The target is the Hikeshi-like domain-containing protein of Tulosesus angulatus.

Target sequence: MASSTTTQTAVTDGSLYLAGFSQVDIPHVALILAINGNIGKLAHVKYISESEEWQYEYKTQNIANSLSLTSLHLIHDASKPGAAPIPSKVLDDFCKTIEVPSASETSQSQCGVWMGQVLHGLVDKGIIAAPASGVDALLSDFVTWAKENRKFATRSKYPNIRA

Starting nanobody binder, numbered sequentially along its chain: QVQLQESGGGVVGPGGSLRLACAFSGRTSTLYIMAWFRQTPGEERDFVAAIRLSTGKTSYGDFVEGRFTITRDNAKNTVNLQMNFLKPEDTADYYCAAMHTSNLLDDMEYWGQGTQVTVSS

Modelled complex:
């Protein structure tokens, strides 16, 4: 057991998670602000091949019934005493200030580069607590774990969750 | 607009093989990902396989367990699914799907009509 992490069977309402989705090359990395066990708000960047650009997107995301969401890592626990839920508008407004990847950068890894910048900014603004391992180490470890969870993604299977 | 048409479905015994093809036409030069999904009556669609067209890299649903291979034929504008070691639980309608973005697999933009695969003893 390698774990400084704890496996969970459901998201906590109002909590913020680092999210991993099955993708062709490497996991797609995003944030999910849980509304309830079934849905949350997704913050991420995506590449638009028709216009050859990256775009920030903030939208409602299926958690319970997603075809590709495999992995959630708790980064802000709204259930803890003293931890206020992050308002959806605060998350969206902050994430949209982070420069999207350059149009010339078409690698799938660019969503992870953008996520590193977002996480550093959330810590710097005090919106989330600094991870014990640091942002970069957390993100690197998360991507490794999300790759391992790829084989567990199914249409009916709740994502793997850890804290 | 992009049009997708599946072919190659049929009836086969357990352990058998089938090769599905998805022909794509229309505004195809900017397609980013093509994929196969399957669906049994009364259930939601299930992810089978995907390919990123620019790199040829692939991804598979967990239940595939190395039995299926997705490939692209650039000359014919098709994406094919070779299915080996078929099991009764592989019986389903198989759908080709495509999208122009690195969006989530949940949000495919274009879908074919489907082709039936039946694995029966």
């Amino acid at each position: 057991m390698a774990s400084s992490t704890t496996t969970q069977t459901a998201v906590t309402d109002g909590s913020l998670y680092l999210a991993g989705f099955s993708q062709v090359d490497i996991p797609h990395v995003a944030l999910i602000l849980a509304i309830n066990g079934n849905i949350g708000k997704l913050a991420h960047v995506k590449y638009i091949s028709e216009s050859e650009e990256w775009q920030y997107e903030y939208k409602t995301q299926n958690i319970a019934n997603s075809l590709s969401l495999t992995s959630l890592h708790l980064i802000h626990d709204a259930s803890k005493p003293g931890a206020a839920p992050i308002p959806s508008k605060v998350l969206d407004d902050f994430c949209k200030t982070i420069e999207v990847p350059s149009a010339s950068e078409t690698s799938q890894s660019q969503c992870g580069v953008w996520m590193g910048q977002v996480l550093h900014g959330l810590v710097d603004k005090g919106i989330i607590a600094a991870p014990a391992s640091g942002v970069d180490a957390l993100l690197s470890d998360f991507v490794t774990w999300a790759k391992e969870n790829r084989k567990f993604a199914t249409r009916s299977k709740y994502p793997n969750i850890r804290a | 607009q992009v049009q997708l048409q599946e072919s190659g479905g049929g009836v086969v015994g357990p352990g058998g093989s089938l090769r599905l093809a998805c022909a794509f036409s229309g505004r195809t030069s900017t397609l980013y990902i093509m994929a196969w999904f399957r669906q049994t009556p009364g259930e939601e669609r299930d992810f089978v396989a995907a390919i990123r067209l620019s790199t040829g890299k692939t991804s598979y649903g967990d239940f595939v367990e190395g039995r299926f291979t997705i490939t692209r034929d650039n000359a014919k504008n098709t994406v094919n699914l070779q299915m080996n070691f078929l099991k009764p639980e592989d019986t389903a309608d198989y759908y080709c799907a495509a999208m122009h973005t690195s969006n989530l697999l949940d949000d495919m933009e274009y879908w074919g009509q489907g082709t039936q695969v039946t694995v029966s003893s």

Binding was never measured, and every structure and effect described here is a computed prediction.

## Candidate 1: T30→H

The T30→H replacement is predicted to spare affinity for the target. In the binder's CDR1, either residue rests against target E50 and hydrogen-bonds to target S49 through its backbone. A backbone bond needs no particular side chain, which may explain the tolerance. The parent sequence stays.

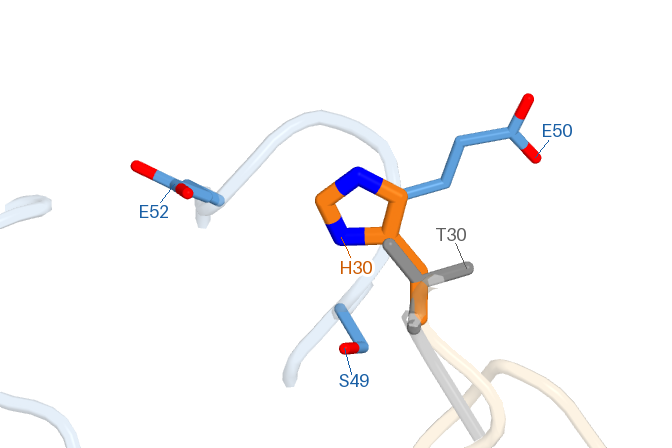
T30→H beside target S49, E50 and E52, with the old side chain gray, the new one orange and target residues blue. The close-ups each come from a single predicted structure, whose polar contacts are dashed; the text follows the consensus of the predictions, so the two can differ.

## Candidate 2: T30→Y and T55→S

T30→Y and T55→S, applied together, yield a binder predicted to be about equivalent to the parent sequence. Tyrosine keeps the same contacts with target S49 and E50 despite its bulk. Binder position 55, in CDR2, makes no lasting target contact before or after. Neither replacement is kept.

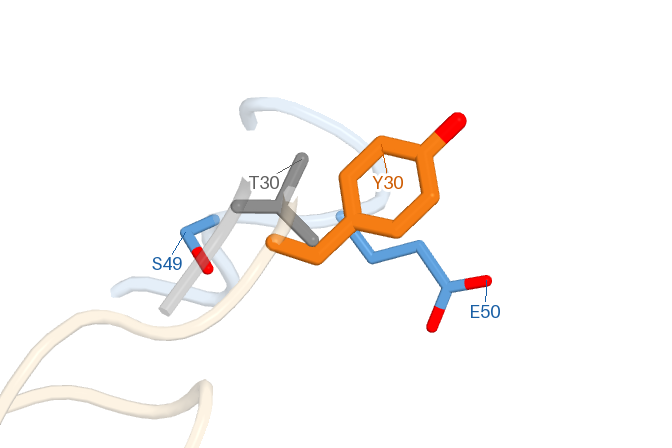
T30→Y with target S49 and E50.

## Candidate 3: T101→S and L105→F

Once T101→S and L105→F are in CDR3, predicted affinity is higher. Serine lies against target I48, as threonine did. Phenylalanine keeps leucine's contact with target S68 and also reaches target Q23, although binder D106 loses its hydrogen bonds to S68. The broader aromatic surface may help, but neither replacement is tested alone. Both enter the parent sequence.

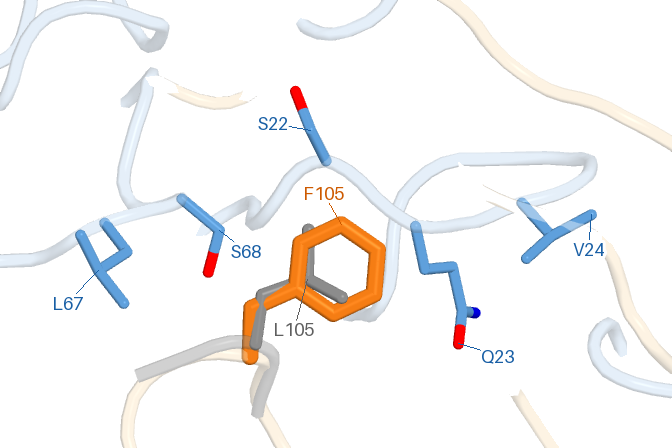
L105→F with target S22, Q23, V24, L67 and S68.

## Candidate 4: T30→S

T30→S is predicted to be affinity-neutral. Serine preserves the backbone bond to target S49 and the contact with target E50. Small and large side chains alike fit here, suggesting that the main chain does the work. T30 is retained.

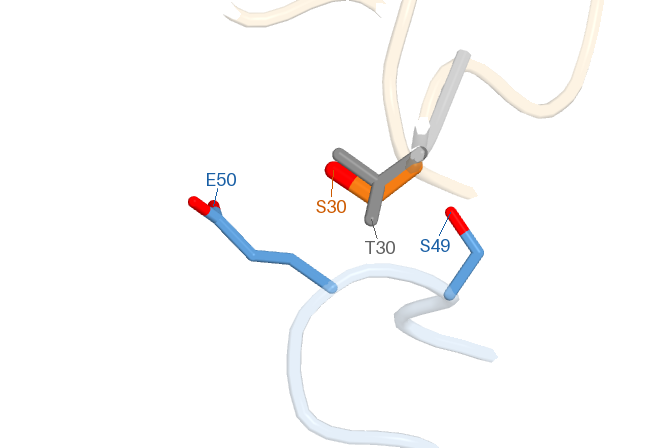
T30→S with target S49 and E50.

## Candidate 5: T55→S

With T55→S alone, the binder's modelled hold on the target is essentially unchanged. Neither residue engages the target steadily, so removing a methyl group here probably matters little. The parent sequence stays.

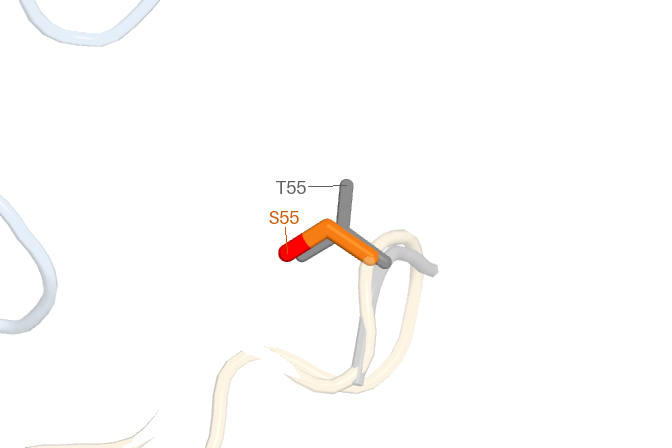
T55→S, with no target residue near enough to draw.

## Candidate 6: A50→H

Once A50→H is introduced in CDR2, the binder is predicted to become much weaker. Alanine only grazes target V24, whereas histidine presses against it. Meanwhile, binder S59 loses contact with V24, and binder F105 with target Q23. The ring probably crowds its neighbors out of place, so A50 is kept.

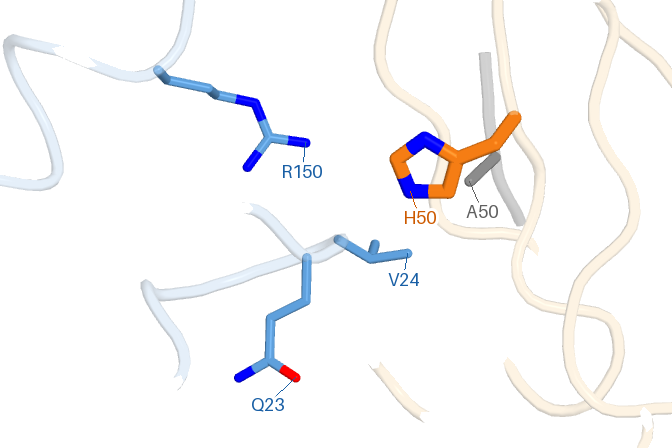
A50→H with target Q23, V24 and R150.

## Candidate 7: S59→Y

The S59→Y replacement in CDR2 severely compromises predicted affinity. Serine touches target V24 and hydrogen-bonds to target R150, and tyrosine keeps only the V24 contact. Binder R52 also parts from V24, and binder T30 from target S49 and E50. Again, there seems to be little room for a ring beside V24. S59 stays.

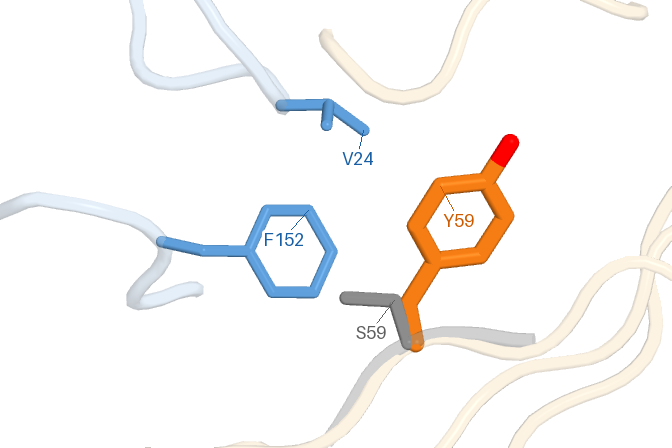
S59→Y with target V24 and F152, the old binder laid onto the new pose.

## Candidate 8: H100→L

H100→L, applied to CDR3, yields a looser binder in the prediction. Histidine pairs its backbone with that of target S49, and both touches and hydrogen-bonds to target E50. Leucine makes no stable target contact, the pose shifts, and binder Y32 leaves target Y47 and S49. A nonpolar side chain appears poorly suited to anchoring this polar loop. H100 is retained.

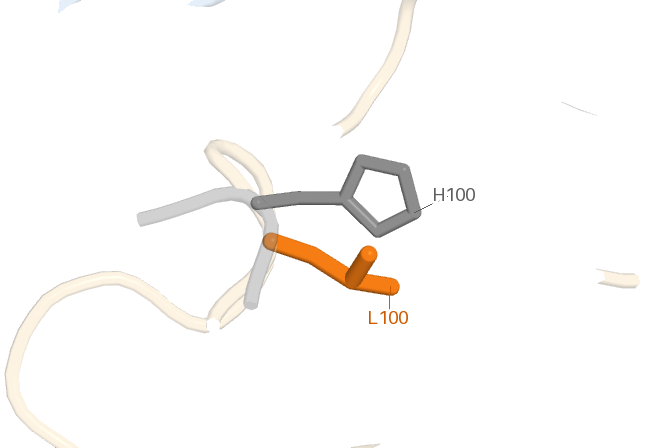
H100→L, the old binder laid onto the new pose, with no target residue near enough to draw.

## Candidate 9: S101→N

Once S101→N is in the sequence, affinity is expected to be higher. Serine only rests against target I48. Asparagine keeps that contact, reaches target E50, and hydrogen-bonds to its side chain and to the backbone of target S49 and E50. A longer side chain with an amide that can donate and accept hydrogen bonds plausibly suits this loop. N101 joins the parent sequence.

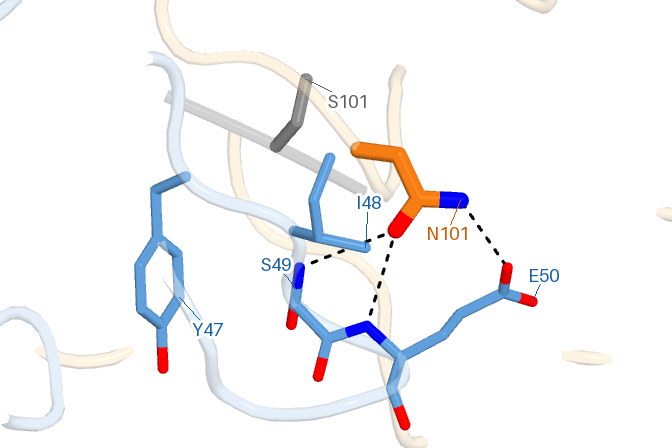
S101→N with target Y47, I48, S49 and E50.

## Candidate 10: R52→Y

R52→Y, in CDR2, is predicted to be affinity-reducing. Arginine lies against target V24 and hydrogen-bonds to its backbone. Tyrosine still touches V24 but bonds to target Q108 instead, and binder I33 loses its own V24 contact. Arginine's flexibility, and its positive charge near target D25, may fit better than a rigid ring. R52 stays.

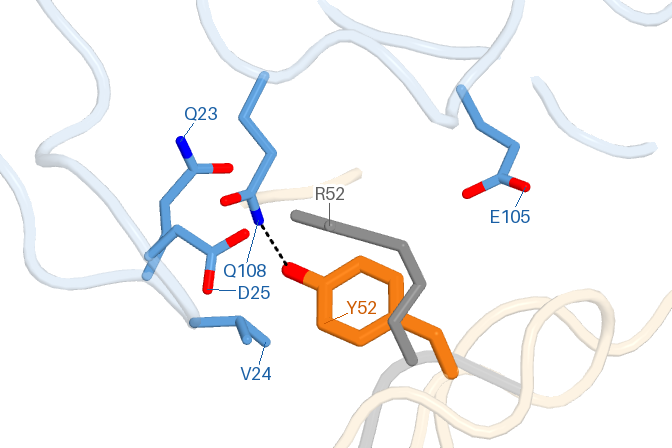
R52→Y with target Q23, V24, D25, E105 and Q108.

## Candidate 11: S102→P

With S102→P in CDR3, the predicted hold on the target loosens sharply. Serine pairs its backbone with that of target Y47, whereas proline contacts target Q23 and Q108 instead. The backbone pairing of binder H100 with target S49 also disappears. Proline lacks an amide hydrogen and restricts the chain, which probably prevents CDR3 from aligning with the target strand. It is not kept.

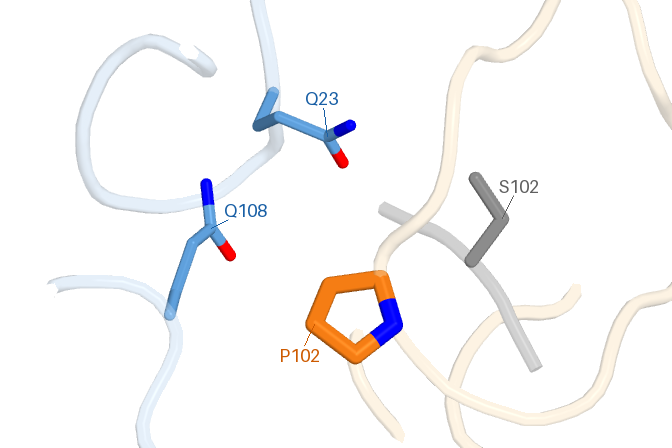
S102→P with target Q23 and Q108, the old binder laid onto the new pose.

## Candidate 12: I51→S and N103→D

Once I51→S and N103→D are introduced, the modelled binder becomes far weaker. In CDR2, binder position 51 loses a marginal contact with target V24. In CDR3, asparagine hydrogen-bonds to target Q23, H28 and the Y47 backbone, while aspartate engages target Q108 instead. Aspartate's side chain cannot donate hydrogen bonds, but losing isoleucine could also disturb the binder's fold, so the cause remains uncertain. Both are dropped.

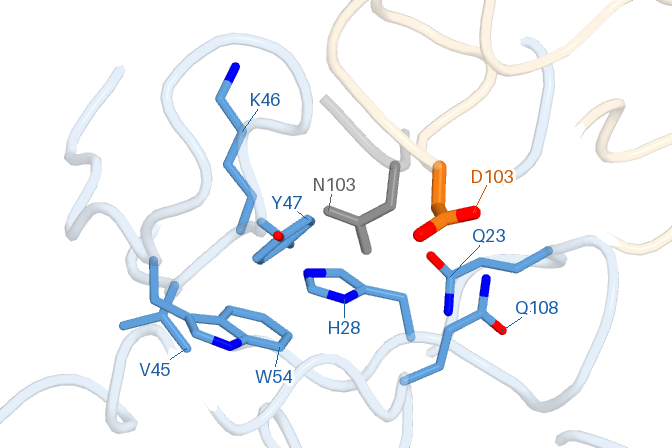
N103→D with target Q23, H28, V45, K46, Y47, W54 and Q108.

## Candidate 13: N101→G

The N101→G replacement greatly compromises predicted affinity. Asparagine's contacts with target I48, S49 and E50 give way to a faint brush along target residues 47 to 49, and binder H100 loses its backbone pairing with S49. A side chain here seems to steady the loop against the target. N101 is retained.

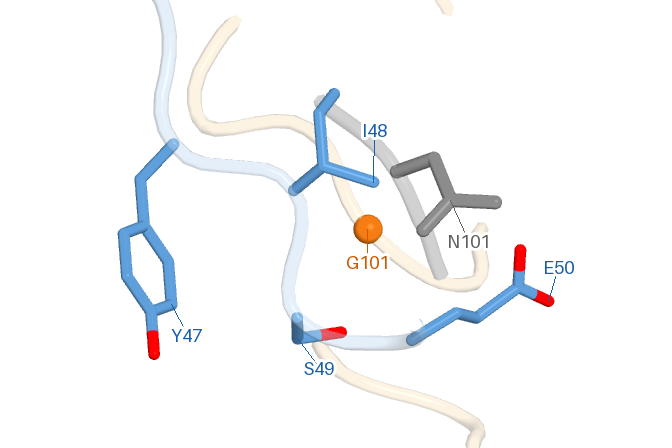
N101→G with target Y47, I48, S49 and E50.

## Candidate 14: N103→L

N103→L yields a binder predicted to be much looser. Leucine lies against target H28 and W54 and bonds to target Q23 through its backbone, but gives up asparagine's bonds to H28 and the target Y47 backbone. Binder H100 also loses its backbone pairing with target S49. Branched, nonpolar bulk may push CDR3 out of position. The parent sequence stays.

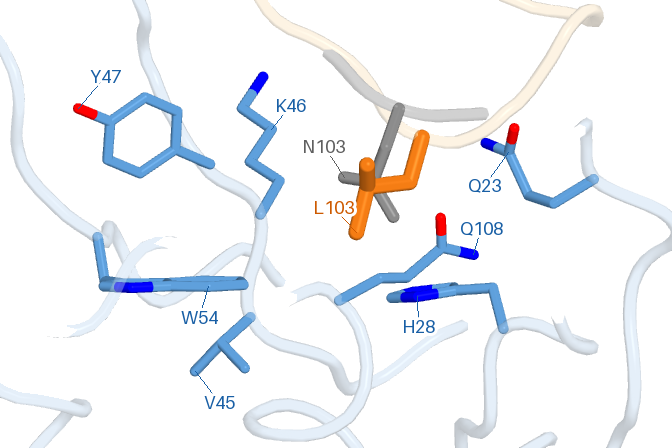
N103→L with target Q23, H28, V45, K46, Y47, W54 and Q108.

## Candidate 15: Y32→F

Once Y32→F is in CDR1, computed affinity is far lower. The ring still meets target Y47 and S49, but without the hydroxyl it no longer reaches target E105. Binder H100 and S102 also lose their backbone pairing with target S49 and Y47. The hydroxyl may help position this whole region, though the local contacts alone do not explain so large a drop. Y32 stays.

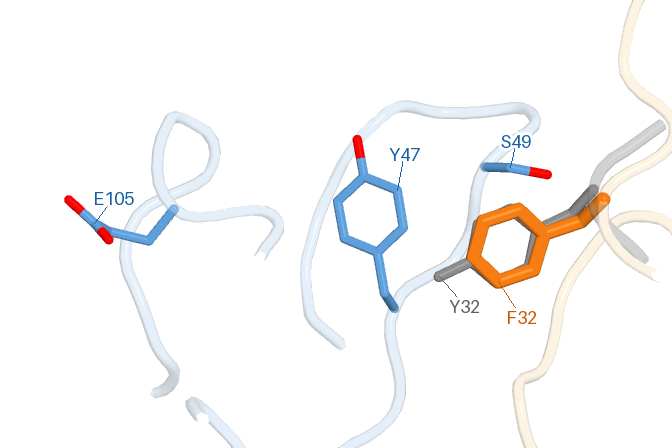
Y32→F with target Y47, S49 and E105.

## Candidate 16: N103→G

N103→G is predicted to be strongly affinity-enhancing. Glycine trades asparagine's hydrogen bonds for a backbone bond to target Q23, and binder N101 loses its bonds to target S49 and E50. Elsewhere, binder D46 gains a salt bridge with target K157, binder F63 meets target T154, and binder K57 settles against target D25.

Because glycine outperforms both asparagine and leucine, this site may favor space or backbone freedom over side-chain contacts, letting the rest of the binder seat better. G103 enters the parent sequence.

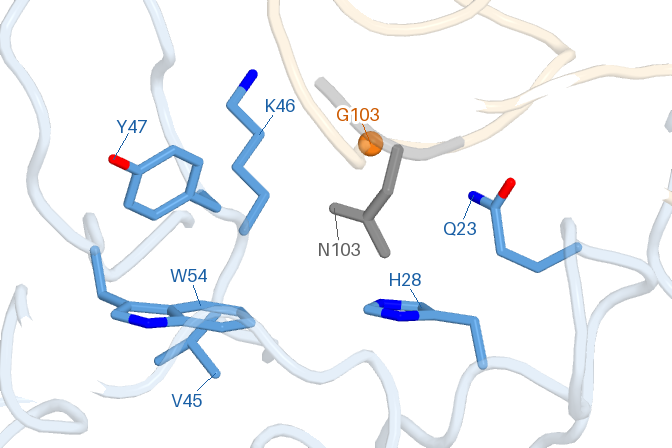
N103→G with target Q23, H28, V45, K46, Y47 and W54.

## Candidate 17: L104→G and D106→E

With L104→G and D106→E in CDR3, the predicted hold on the target loosens greatly. Leucine sits against target F21, L42 and H44, while glycine only skims the surface. Glutamate preserves aspartate's hydrogen bonds to target Q61, S66, L67 and S68, and also touches F21. Lost hydrophobic contact at position 104 is the likelier cause, but the replacements are not tested separately. Neither is kept.

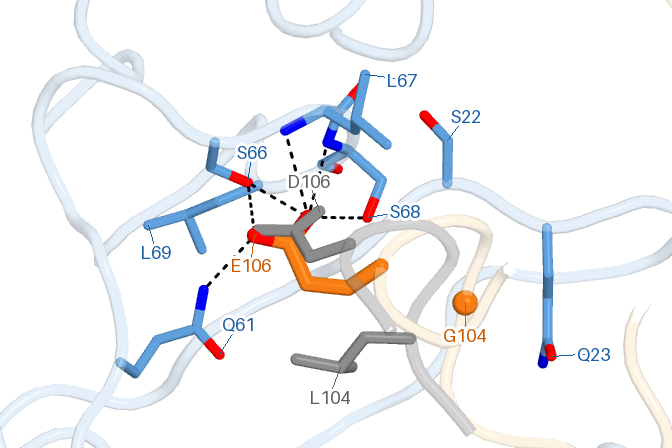
L104→G and D106→E with target S22, Q23, Q61, S66, L67, S68 and L69.

## The resulting design

Candidate 16 is the best overall, carrying T101→N, N103→G and L105→F. Its interface is modelled with confidence, and it is predicted to bind far better than the starting nanobody.

Final sequence: QVQLQESGGGVVGPGGSLRLACAFSGRTSTLYIMAWFRQTPGEERDFVAAIRLSTGKTSYGDFVEGRFTITRDNAKNTVNLQMNFLKPEDTADYYCAAMHNSGLFDDMEYWGQGTQVTVSS

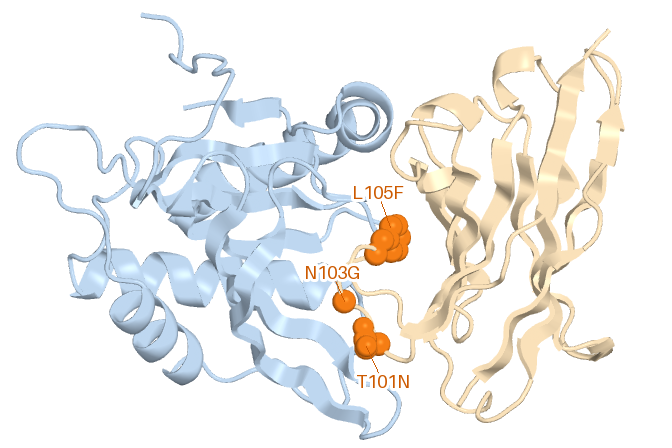
The final complex, with the target pale blue, the binder pale orange and side chains that differ from the start as orange spheres.

## What the target wants

The predictions favor a CDR3 that lies along target residues 47 to 50, with binder H100 and S102 pairing backbone to backbone and Y32, hydroxyl intact, alongside. They favor asparagine at binder position 101, against target I48, and glycine at 103. The best design also sets hydrophobic L104 against target F21, L42 and H44, and aromatic F105 against target S22, Q23 and S68. Its acidic D106 hydrogen-bonds to target Q61 and residues 66 to 68, while D107 pairs with target K59.

Around target V24, the predictions favor small residues at binder positions 50 and 59 and arginine at 52. Binder positions 30 and 55 tolerate the replacements tried. The changes to avoid are rings crowding V24, leucine at binder position 100 or 103, glycine at 101, proline at 102 and, probably, loss of the hydrophobic side chain at 104.